How does a small helical protein hold a surface that is greasy in the middle and polar at its rim? The target here is a glutaredoxin domain-containing protein from a eukaryote. The site offers a proline and a phenylalanine beside a cysteine, with leucines from the chain's start nearby. Around them lie threonine, glutamine and asparagine side chains, plus stretches of exposed backbone that can hydrogen-bond. A binder must bury the greasy part without leaving the polar groups unsatisfied.

Everything below, structures and outcomes alike, is computed: each change is judged from a modelled complex and how favorable its interface looks, not from an experiment.

Target sequence: MGLLASRPSGSAMDIESTISENDMVVFATSTCPFCAQAISRLQQEGFEPKVIYLDGATRSVLASKTGQTSVPQVFVKSQFIGGCNDGGLGGTLPLLANGTIKEMMES

Starting binder, a minibinder of 81 residues: SYAELFERLNLEEAREVRRELMEERREQMERIRRYREARRRAGDFEDDPDFERIVREWERNNERNMEALERRMRRLRRQQQ

Co-folded model of the target and the binder:
Amino acid sequence: MGLLASRPSGSAMDIESTISENDMVVFATSTCPFCAQAISRLQQEGFEPKVIYLDGATRSVLASKTGQTSVPQVFVKSQFIGGCNDGGLGGTLPLLANGTIKEMMES
Amino acid sequence: SYAELFERLNLEEAREVRRELMEERREQMERIRRYREARRRAGDFEDDPDFERIVREWERNNERNMEALERRMRRLRRQQQ
């Protein structure tokens, strides 16, 4: 990610705390249309995800945790559900379409 | 937008950011092509209007960012004269 990823973003972020403290988290970059698609679709379904914009260090930590380097990386109820269309439990859009995310949020 | 970031760059940094923006755009364009192709293979022959709106906004933002960066680079080159 070079200079774009390394620019100051404020205070350091604790990935584990963010995941445990929020029911729905999207780790994203501002230059990724699939991040926008996932966020928009979750909002259309009535959810309000906590969106975290990654820097290079936190992106590396997250990739070690999930095995995925691409964004978005989405967590629901502290479980990695994948990216926009794949990964994890199957990805945000498929898991919205089949009702899994709604079931997770209601449990 | 990155416009405020670009105003703090020297010329070497601006050249690097330009390379990064172009590389990121290429990577995301390839993901967009694969997504459109996957939809067609699944029988979805109509465009996804929400996705296409997001792509247009993303393309417009890319253009704005590149224009701002090029303006900054032109100013920096004049300062070298």

In the starting model, three binder helices share the work. Phe51, Ile54 and Trp58 on helix 3 join Ile32 and Tyr35 on helix 2 around the target's Pro33 and Phe34. Further along helix 2, Val17, Glu20 and Leu21 meet the target's Leu3 and Leu4, while Glu24 hydrogen-bonds to the target's Thr31. Tyr2 on helix 1 touches Leu4 and Thr31. This design is the first reference. Each round tests a change on the current reference, which is replaced only when a variant is predicted to do better.

## Round 1: Phe51Trp

Phe51 on binder helix 3 lies against the target's Phe34 and Gln37. Is Phe51Trp, which swaps in a larger aromatic ring, likely to be harmful to binding?

Result: No, the mutation is predicted to be about neutral, and the reference stays as it is. Trp51 keeps both contacts and adds Pro33. A likely reason is that either flat, nonpolar ring can cover this patch, with the extra contact bringing no clear gain.

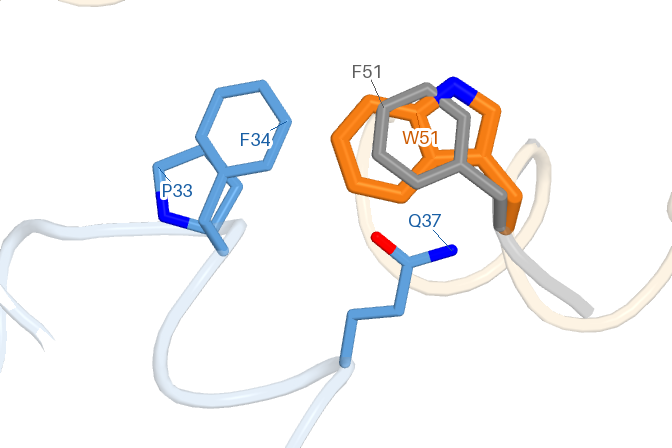
Phe51Trp in close-up, with the old side chain gray, the new one orange and the target's Pro33, Phe34 and Gln37 blue. Only one of the repeated predictions is pictured each time, with dashes for its possible hydrogen bonds; some don't hold up in repeat predictions, and the text doesn't count them.

## Round 2: Ile54Trp

Ile54, one helical turn on from Phe51, packs against the target's Pro33, Ala36 and Gln37. Should Ile54Trp be avoided?

Result: Yes, predicted binding drops sharply, and Ile54 is kept. The model no longer places the binder reliably, so no new contacts can be read. Tryptophan is much bulkier than isoleucine, and may simply be too large for this spot.

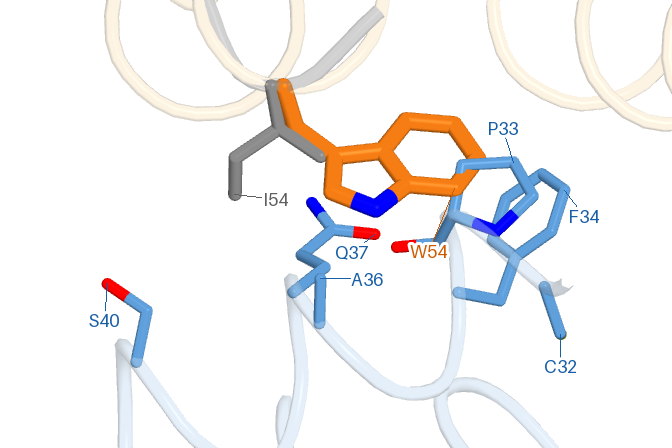
Ile54Trp laid onto the earlier design's pose, with target residues including Pro33, Ala36 and Gln37.

## Round 3: Tyr2Phe

Tyr2 on binder helix 1 touches the target's Leu4 and Thr31, and its hydroxyl has no hydrogen bond to the target in the model. What happens to binding if we go with Tyr2Phe, which removes only that hydroxyl?

Result: It improves, according to the prediction, and Phe2 is carried forward in a new reference. The new ring touches the same two residues. The gain may come from no longer burying a polar group that has no partner there.

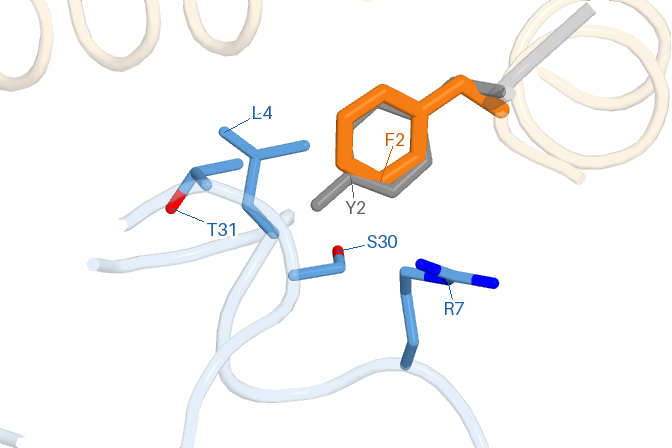
Tyr2Phe in close-up, with the target's Leu4, Arg7, Ser30 and Thr31.

## Round 4: Arg31Leu + Phe51Asp

Arg31 on helix 2 lies along the target's Phe34 and hydrogen-bonds to the backbone of Val71. Phe51 covers Phe34 and Gln37. Arg31Leu + Phe51Asp would impair recognition of the target. True?

Result: True, recognition is predicted to be severely impaired, and the reference stands. Neither new side chain has a dependable position in the model. Leucine cannot replace arginine's hydrogen bond, and aspartate puts a charge where a greasy ring was; the pair cannot show which change matters more.

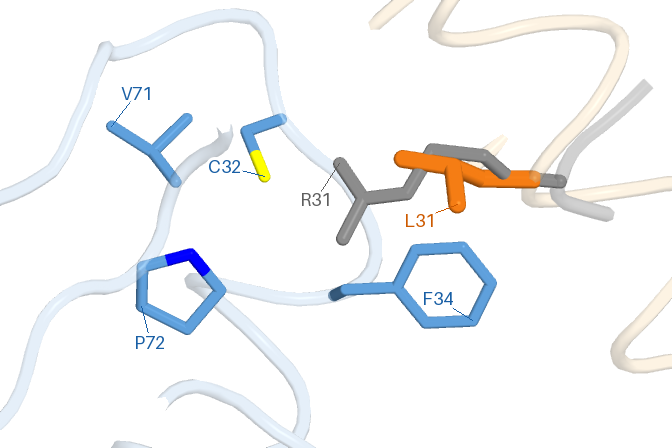
The Arg31Leu part of the double mutant, with the target's Cys32, Phe34, Val71 and Pro72.

## Round 5: Phe6Met

Phe6 on helix 1 has no steady contact with the target. Can you tell me, please, whether binding to the target gets worse or better with the Phe6Met variant?

Result: Worse, most likely, by the model's estimate, so Phe6 stays. Met6 does not reach the target either, but the neighboring Phe2 loses its contact with the target's Thr31. Exchanging a rigid ring for a flexible chain may disturb how helix 1 is held, an indirect effect.

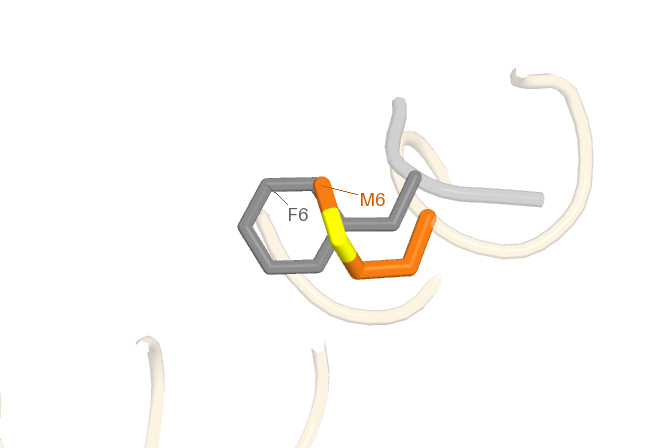
Phe6Met in close-up, where no target residue is close enough to be drawn.

## Round 6: Leu21Val + Ile32Ala

Both positions are on helix 2. Leu21 packs against the target's Leu4, and Ile32 against Pro33 and Phe34. Is Leu21Val + Ile32Ala, which trims both side chains, likely to be harmful to binding?

Result: Yes, likely very harmful, the prediction says, and both original residues remain. The variant's placement is too uncertain to give contacts. Two smaller side chains offer less nonpolar surface to a greasy site, which fits the loss, though the shares of the two mutations cannot be separated.

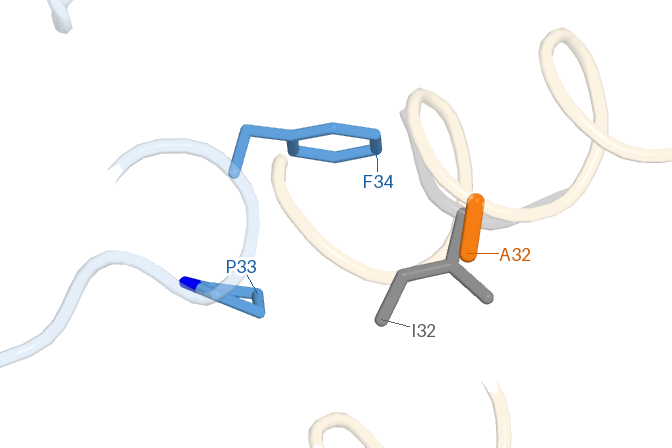
The Ile32Ala part of the double mutant, with the target's Pro33 and Phe34.

## Round 7: Glu24Asp

Glu24 on helix 2 hydrogen-bonds to the target's Thr31 and also lies against it. Should Glu24Asp, which keeps the charge on a shorter side chain, be avoided?

Result: Not necessarily; it is predicted to be neutral, and the reference keeps Glu24. Asp24 holds the hydrogen bond but gives up the packing. Elsewhere, the binder's Trp58 gains a contact with Thr31 while Tyr35 loses one with the target's Asn85. Keeping the hydrogen bond probably matters most here.

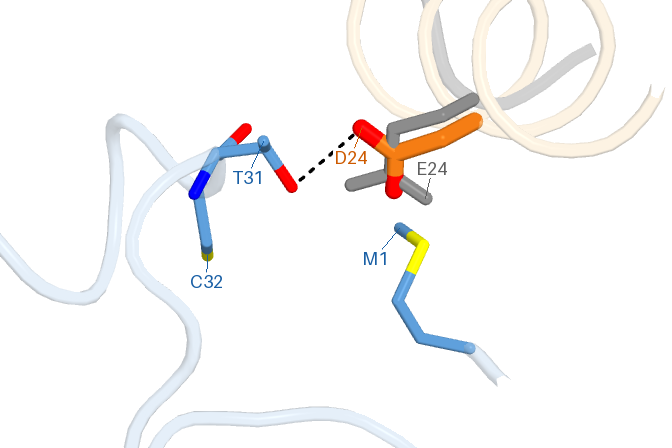
Glu24Asp in close-up, with the target's Met1, Thr31 and Cys32.

## Round 8: Ile54Leu

Ile54 returns, still set against the target's Pro33, Ala36 and Gln37. What happens to binding if we go with Ile54Leu, a residue of the same size and greasiness but a different shape?

Result: Binding gets much weaker in the prediction, and Ile54 is retained. Leu54 still meets Ala36 and Gln37 but not Pro33, and the binder's Asp50 loses its hydrogen bond to the target's Gln44. Since size and polarity hardly change, the side chain's shape is the likelier issue.

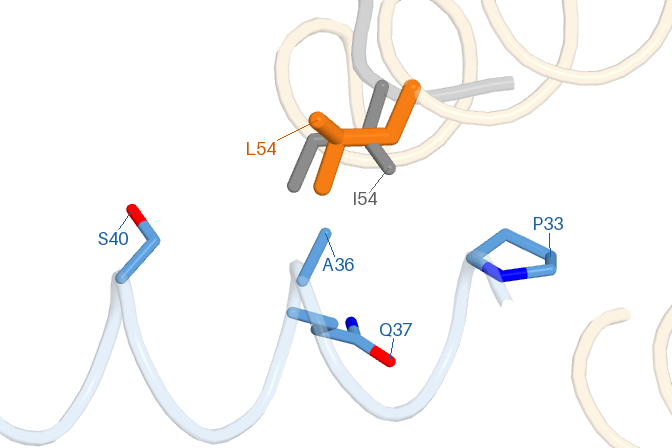
Ile54Leu in close-up, with the target's Pro33, Ala36, Gln37 and Ser40.

## Round 9: Glu24Ile

In the reference, Glu24 both hydrogen-bonds to the target's Thr31 and rests against it. Glu24Ile would impair recognition of the target. True?

Result: True, recognition is predicted to be badly impaired, and Glu24 stays. The model gives no trustworthy position for Ile24. Isoleucine's side chain cannot hydrogen-bond, so Thr31 probably loses its polar partner, whereas the aspartate of round 7 kept it.

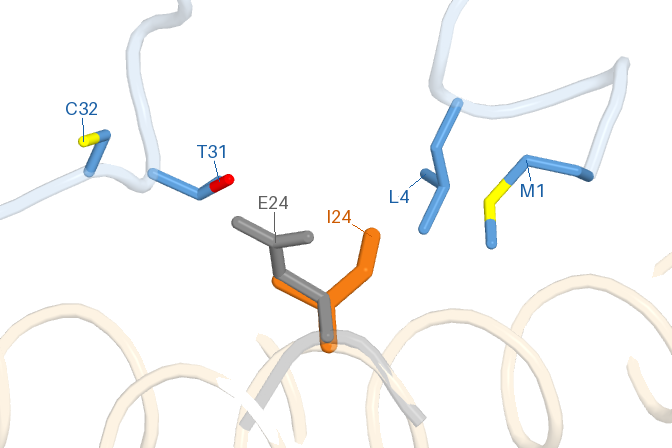
Glu24Ile in close-up, with the target's Met1, Leu4, Thr31 and Cys32.

## Round 10: Gln28Leu

Gln28, one turn further along helix 2, lies against the target's Cys32 and Pro33 without a hydrogen bond to either. Can you tell me, please, whether binding to the target gets worse or better with the Gln28Leu variant?

Result: Worse, most likely, in the computed ranking, and Gln28 remains. Leu28 touches the same two residues, so the contacts do not explain the loss. One possibility is that this spot, near polar groups, suits a polar side chain better.

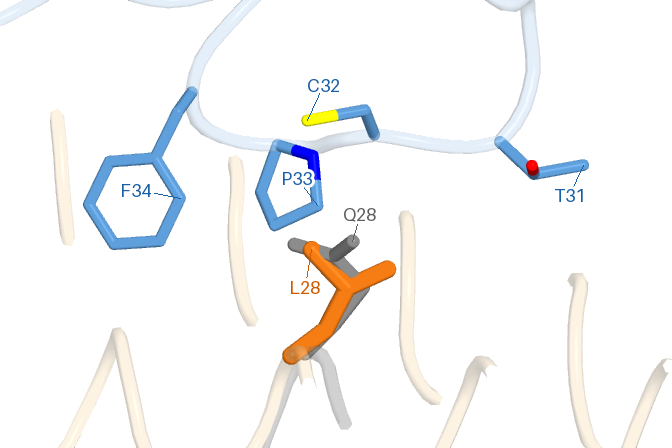
Gln28Leu in close-up, with the target's Thr31, Cys32, Pro33 and Phe34.

## Round 11: Leu21Phe + Ile54Gly

Leu21 packs on the target's Leu4, and Ile54 on Pro33, Ala36 and Gln37. Is Leu21Phe + Ile54Gly, one side chain enlarged and the other removed, likely to be harmful to binding?

Result: Yes, a large loss is predicted, and the reference is unchanged. No clear placement emerges, so the contacts are unknown. Glycine leaves nothing to fill the space of Ile54, a plausible cause given rounds 2 and 8, but the effect of Leu21Phe is not isolated.

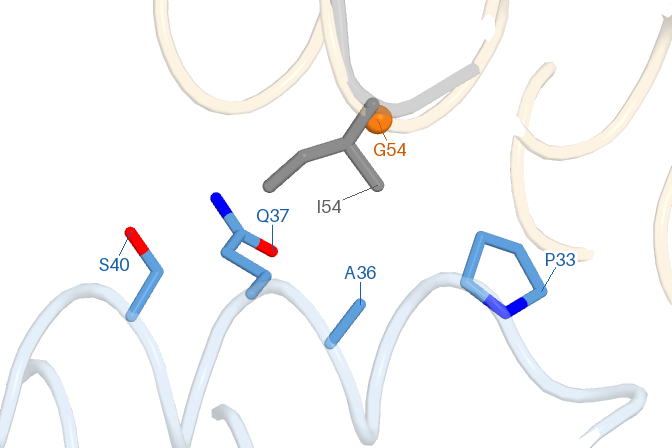
The Ile54Gly part of the double mutant laid onto the earlier design's pose, with the target's Pro33, Ala36, Gln37 and Ser40.

## Round 12: Glu24Asn + Tyr35Gln

Glu24 bonds to the target's Thr31. Tyr35, near the far end of helix 2, packs on Phe34 and Asn85 and hydrogen-bonds to Gln37. Should Glu24Asn + Tyr35Gln be avoided?

Result: Not necessarily; the pair is predicted to be neutral, and the reference is kept. Asn24 now hydrogen-bonds to the backbone of Thr31. Gln35 still touches Phe34 and hydrogen-bonds to both Gln37 and Asn85, while the binder's Asp50 loses its bond to Gln44. Both replacements can still hydrogen-bond, which may be why the losses balance out.

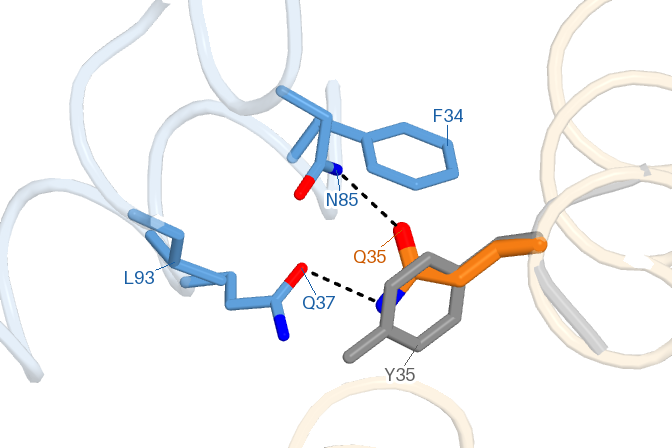
The Tyr35Gln part of the double mutant, with the target's Phe34, Gln37, Asn85 and Leu93.

## Round 13: Glu24Asn + Phe51Asn

Here Glu24, the partner of the target's Thr31, changes together with Phe51, which covers Phe34 and Gln37. What happens to binding if we go with Glu24Asn + Phe51Asn?

Result: Binding gets far weaker, the model suggests, and neither mutation is adopted. The pose is too unsure to list contacts. Asn24 was tolerated alongside Gln35 in round 12, so suspicion falls on placing a polar side chain at 51, though this pair alone cannot prove it.

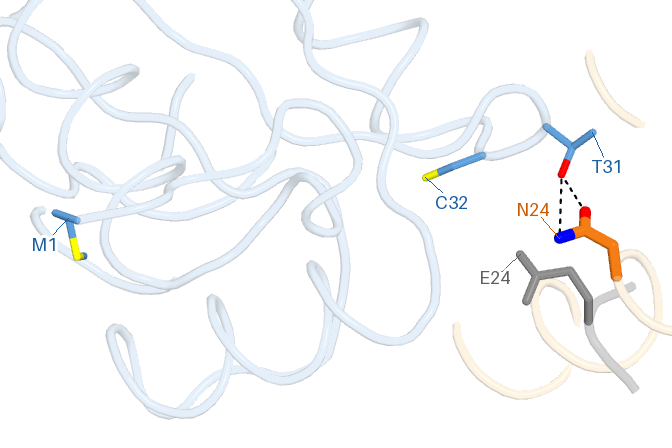
The Glu24Asn part of the double mutant, with the target's Met1, Thr31 and Cys32.

## Round 14: Phe51Ser

Now position 51 changes alone, with Phe51 again starting against the target's Phe34 and Gln37. Phe51Ser would impair recognition of the target. True?

Result: True, recognition is predicted to be greatly impaired, and Phe51 stays. The model cannot settle on a binding arrangement. Serine is small and polar, so it probably leaves the greasy face of Phe34 poorly covered, where the tryptophan of round 1 did not.

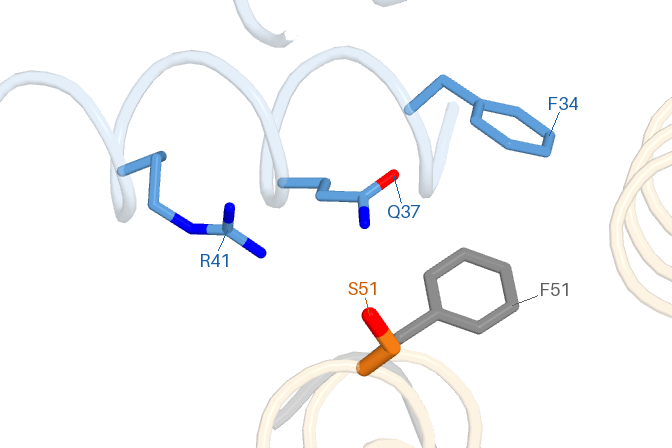
Phe51Ser laid onto the earlier design's pose, with the target's Phe34, Gln37 and Arg41.

## Round 15: Leu5Phe

Leu5 on helix 1 makes no steady contact with the target. Can you tell me, please, whether binding to the target gets worse or better with the Leu5Phe variant?

Result: Most likely neither, by prediction, and Leu5 is kept. Phe5 is large enough to reach the target's Arg7, a new contact. It seems to add little, perhaps because it lies at the edge of the interface.

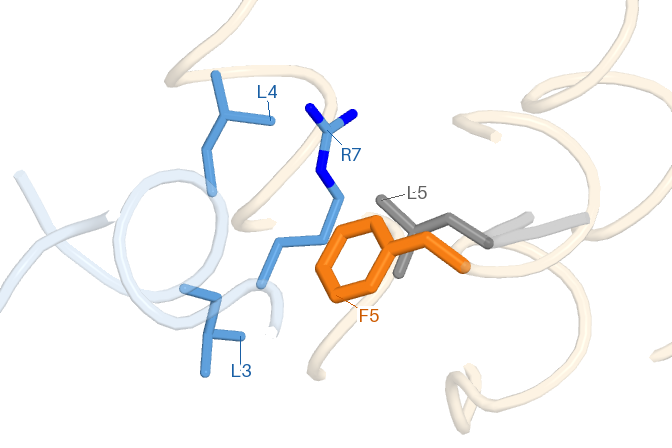
Leu5Phe in close-up, with the target's Leu3, Leu4 and Arg7.

## Round 16: Glu24Asp + Gln28Asn

Glu24 hydrogen-bonds to the target's Thr31 and packs on it; Gln28 lies on Cys32 and Pro33. Is Glu24Asp + Gln28Asn, which shortens both side chains but keeps their polar character, likely to be harmful to binding?

Result: No, likely beneficial, the prediction says, and both mutations enter a new reference. Asp24 keeps its bond to Thr31. Asn28 stays against Pro33, lets go of Cys32 and gains a hydrogen bond to the backbone of Thr31. That added bond is a plausible source of the gain, since Glu24Asp alone was neutral in round 7.

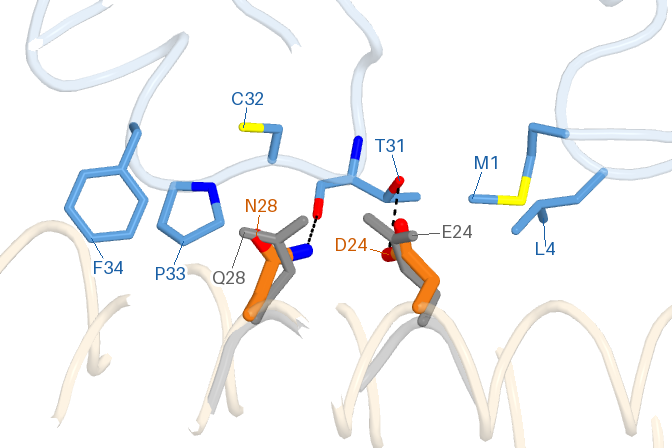
Glu24Asp + Gln28Asn in close-up, with target residues including Thr31, Cys32 and Pro33.

## Round 17: Glu20Gly

Glu20 on helix 2 packs on the target's Gly2 and Leu4 and hydrogen-bonds to the backbone of Leu3 and Leu4. Should Glu20Gly be avoided?

Result: Yes, predicted binding drops, and Glu20 is kept. Gly20 has no steady contact with the target, and the binder's Glu13 and Glu16 also lose their contacts with Leu3. With no side chain, glycine cannot make the hydrogen bonds that probably help hold the start of the target chain.

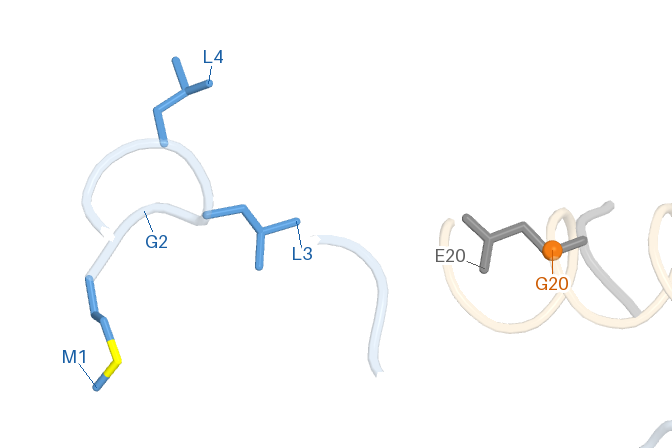
Glu20Gly in close-up, with the target's Met1, Gly2, Leu3 and Leu4.

## Round 18: Asp24Glu

Asp24 in the current reference hydrogen-bonds to the target's Thr31. What happens to binding if we go with Asp24Glu, which restores the longer side chain while Asn28 stays?

Result: Binding gets weaker, in the model's estimate, so Asp24 stays. Glu24 makes the same hydrogen bond to Thr31, and the contacts do not show why it does less well. Perhaps the shorter acid fits better beside Asn28.

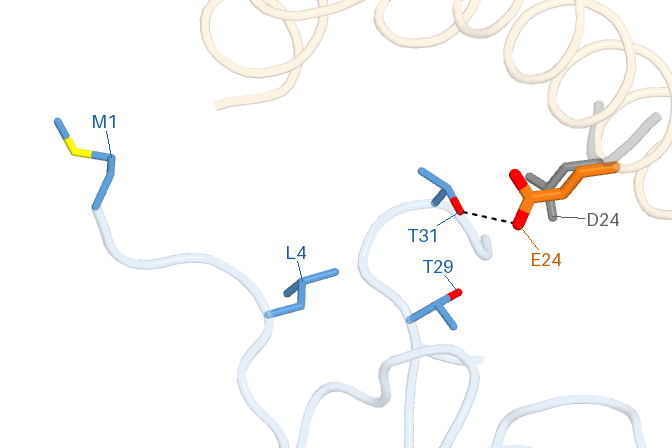
Asp24Glu in close-up, with the target's Met1, Leu4, Thr29 and Thr31.

## What does this target want from a binder?

The best design overall is the reference set in round 16, carrying Tyr2Phe, Glu24Asp and Gln28Asn. It is predicted to be far better than the starting design, with a confidently modelled interface.

Final binder: SFAELFERLNLEEAREVRRELMEDRRENMERIRRYREARRRAGDFEDDPDFERIVREWERNNERNMEALERRMRRLRRQQQ

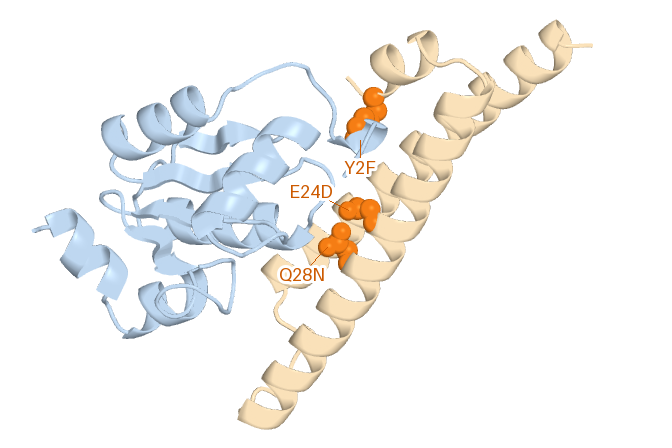
The whole final complex, target pale blue and binder pale orange, with the side chains that differ from the start as orange spheres.

The predictions favor a greasy center with a precise fit. Position 54 wants isoleucine: tryptophan and leucine each cost a great deal, and glycine did too as part of a pair. Position 51 wants an aromatic ring over the target's Phe34. Phenylalanine and tryptophan serve about equally, serine fails badly, and aspartate and asparagine appear only in pairs that fail.

Around Thr31, the predictions favor short polar side chains. Position 24 needs a hydrogen-bonding group, and isoleucine there is best avoided. Aspartate and glutamate rank alike beside Gln28, but aspartate is preferred beside Asn28. At position 28, leucine is disfavored, while asparagine is supported only together with Asp24.

Near the start of the target chain, Glu20 is worth keeping for its hydrogen bonds to the backbone, and phenylalanine is preferred to tyrosine at position 2. Phe6 also deserves care, although it does not touch the target.

Some lessons remain open. Leu21, Arg31 and Ile32 changed only within pairs that failed, so keeping them is cautious rather than proven. Tyr35 may tolerate glutamine, but that too was seen only in a pair.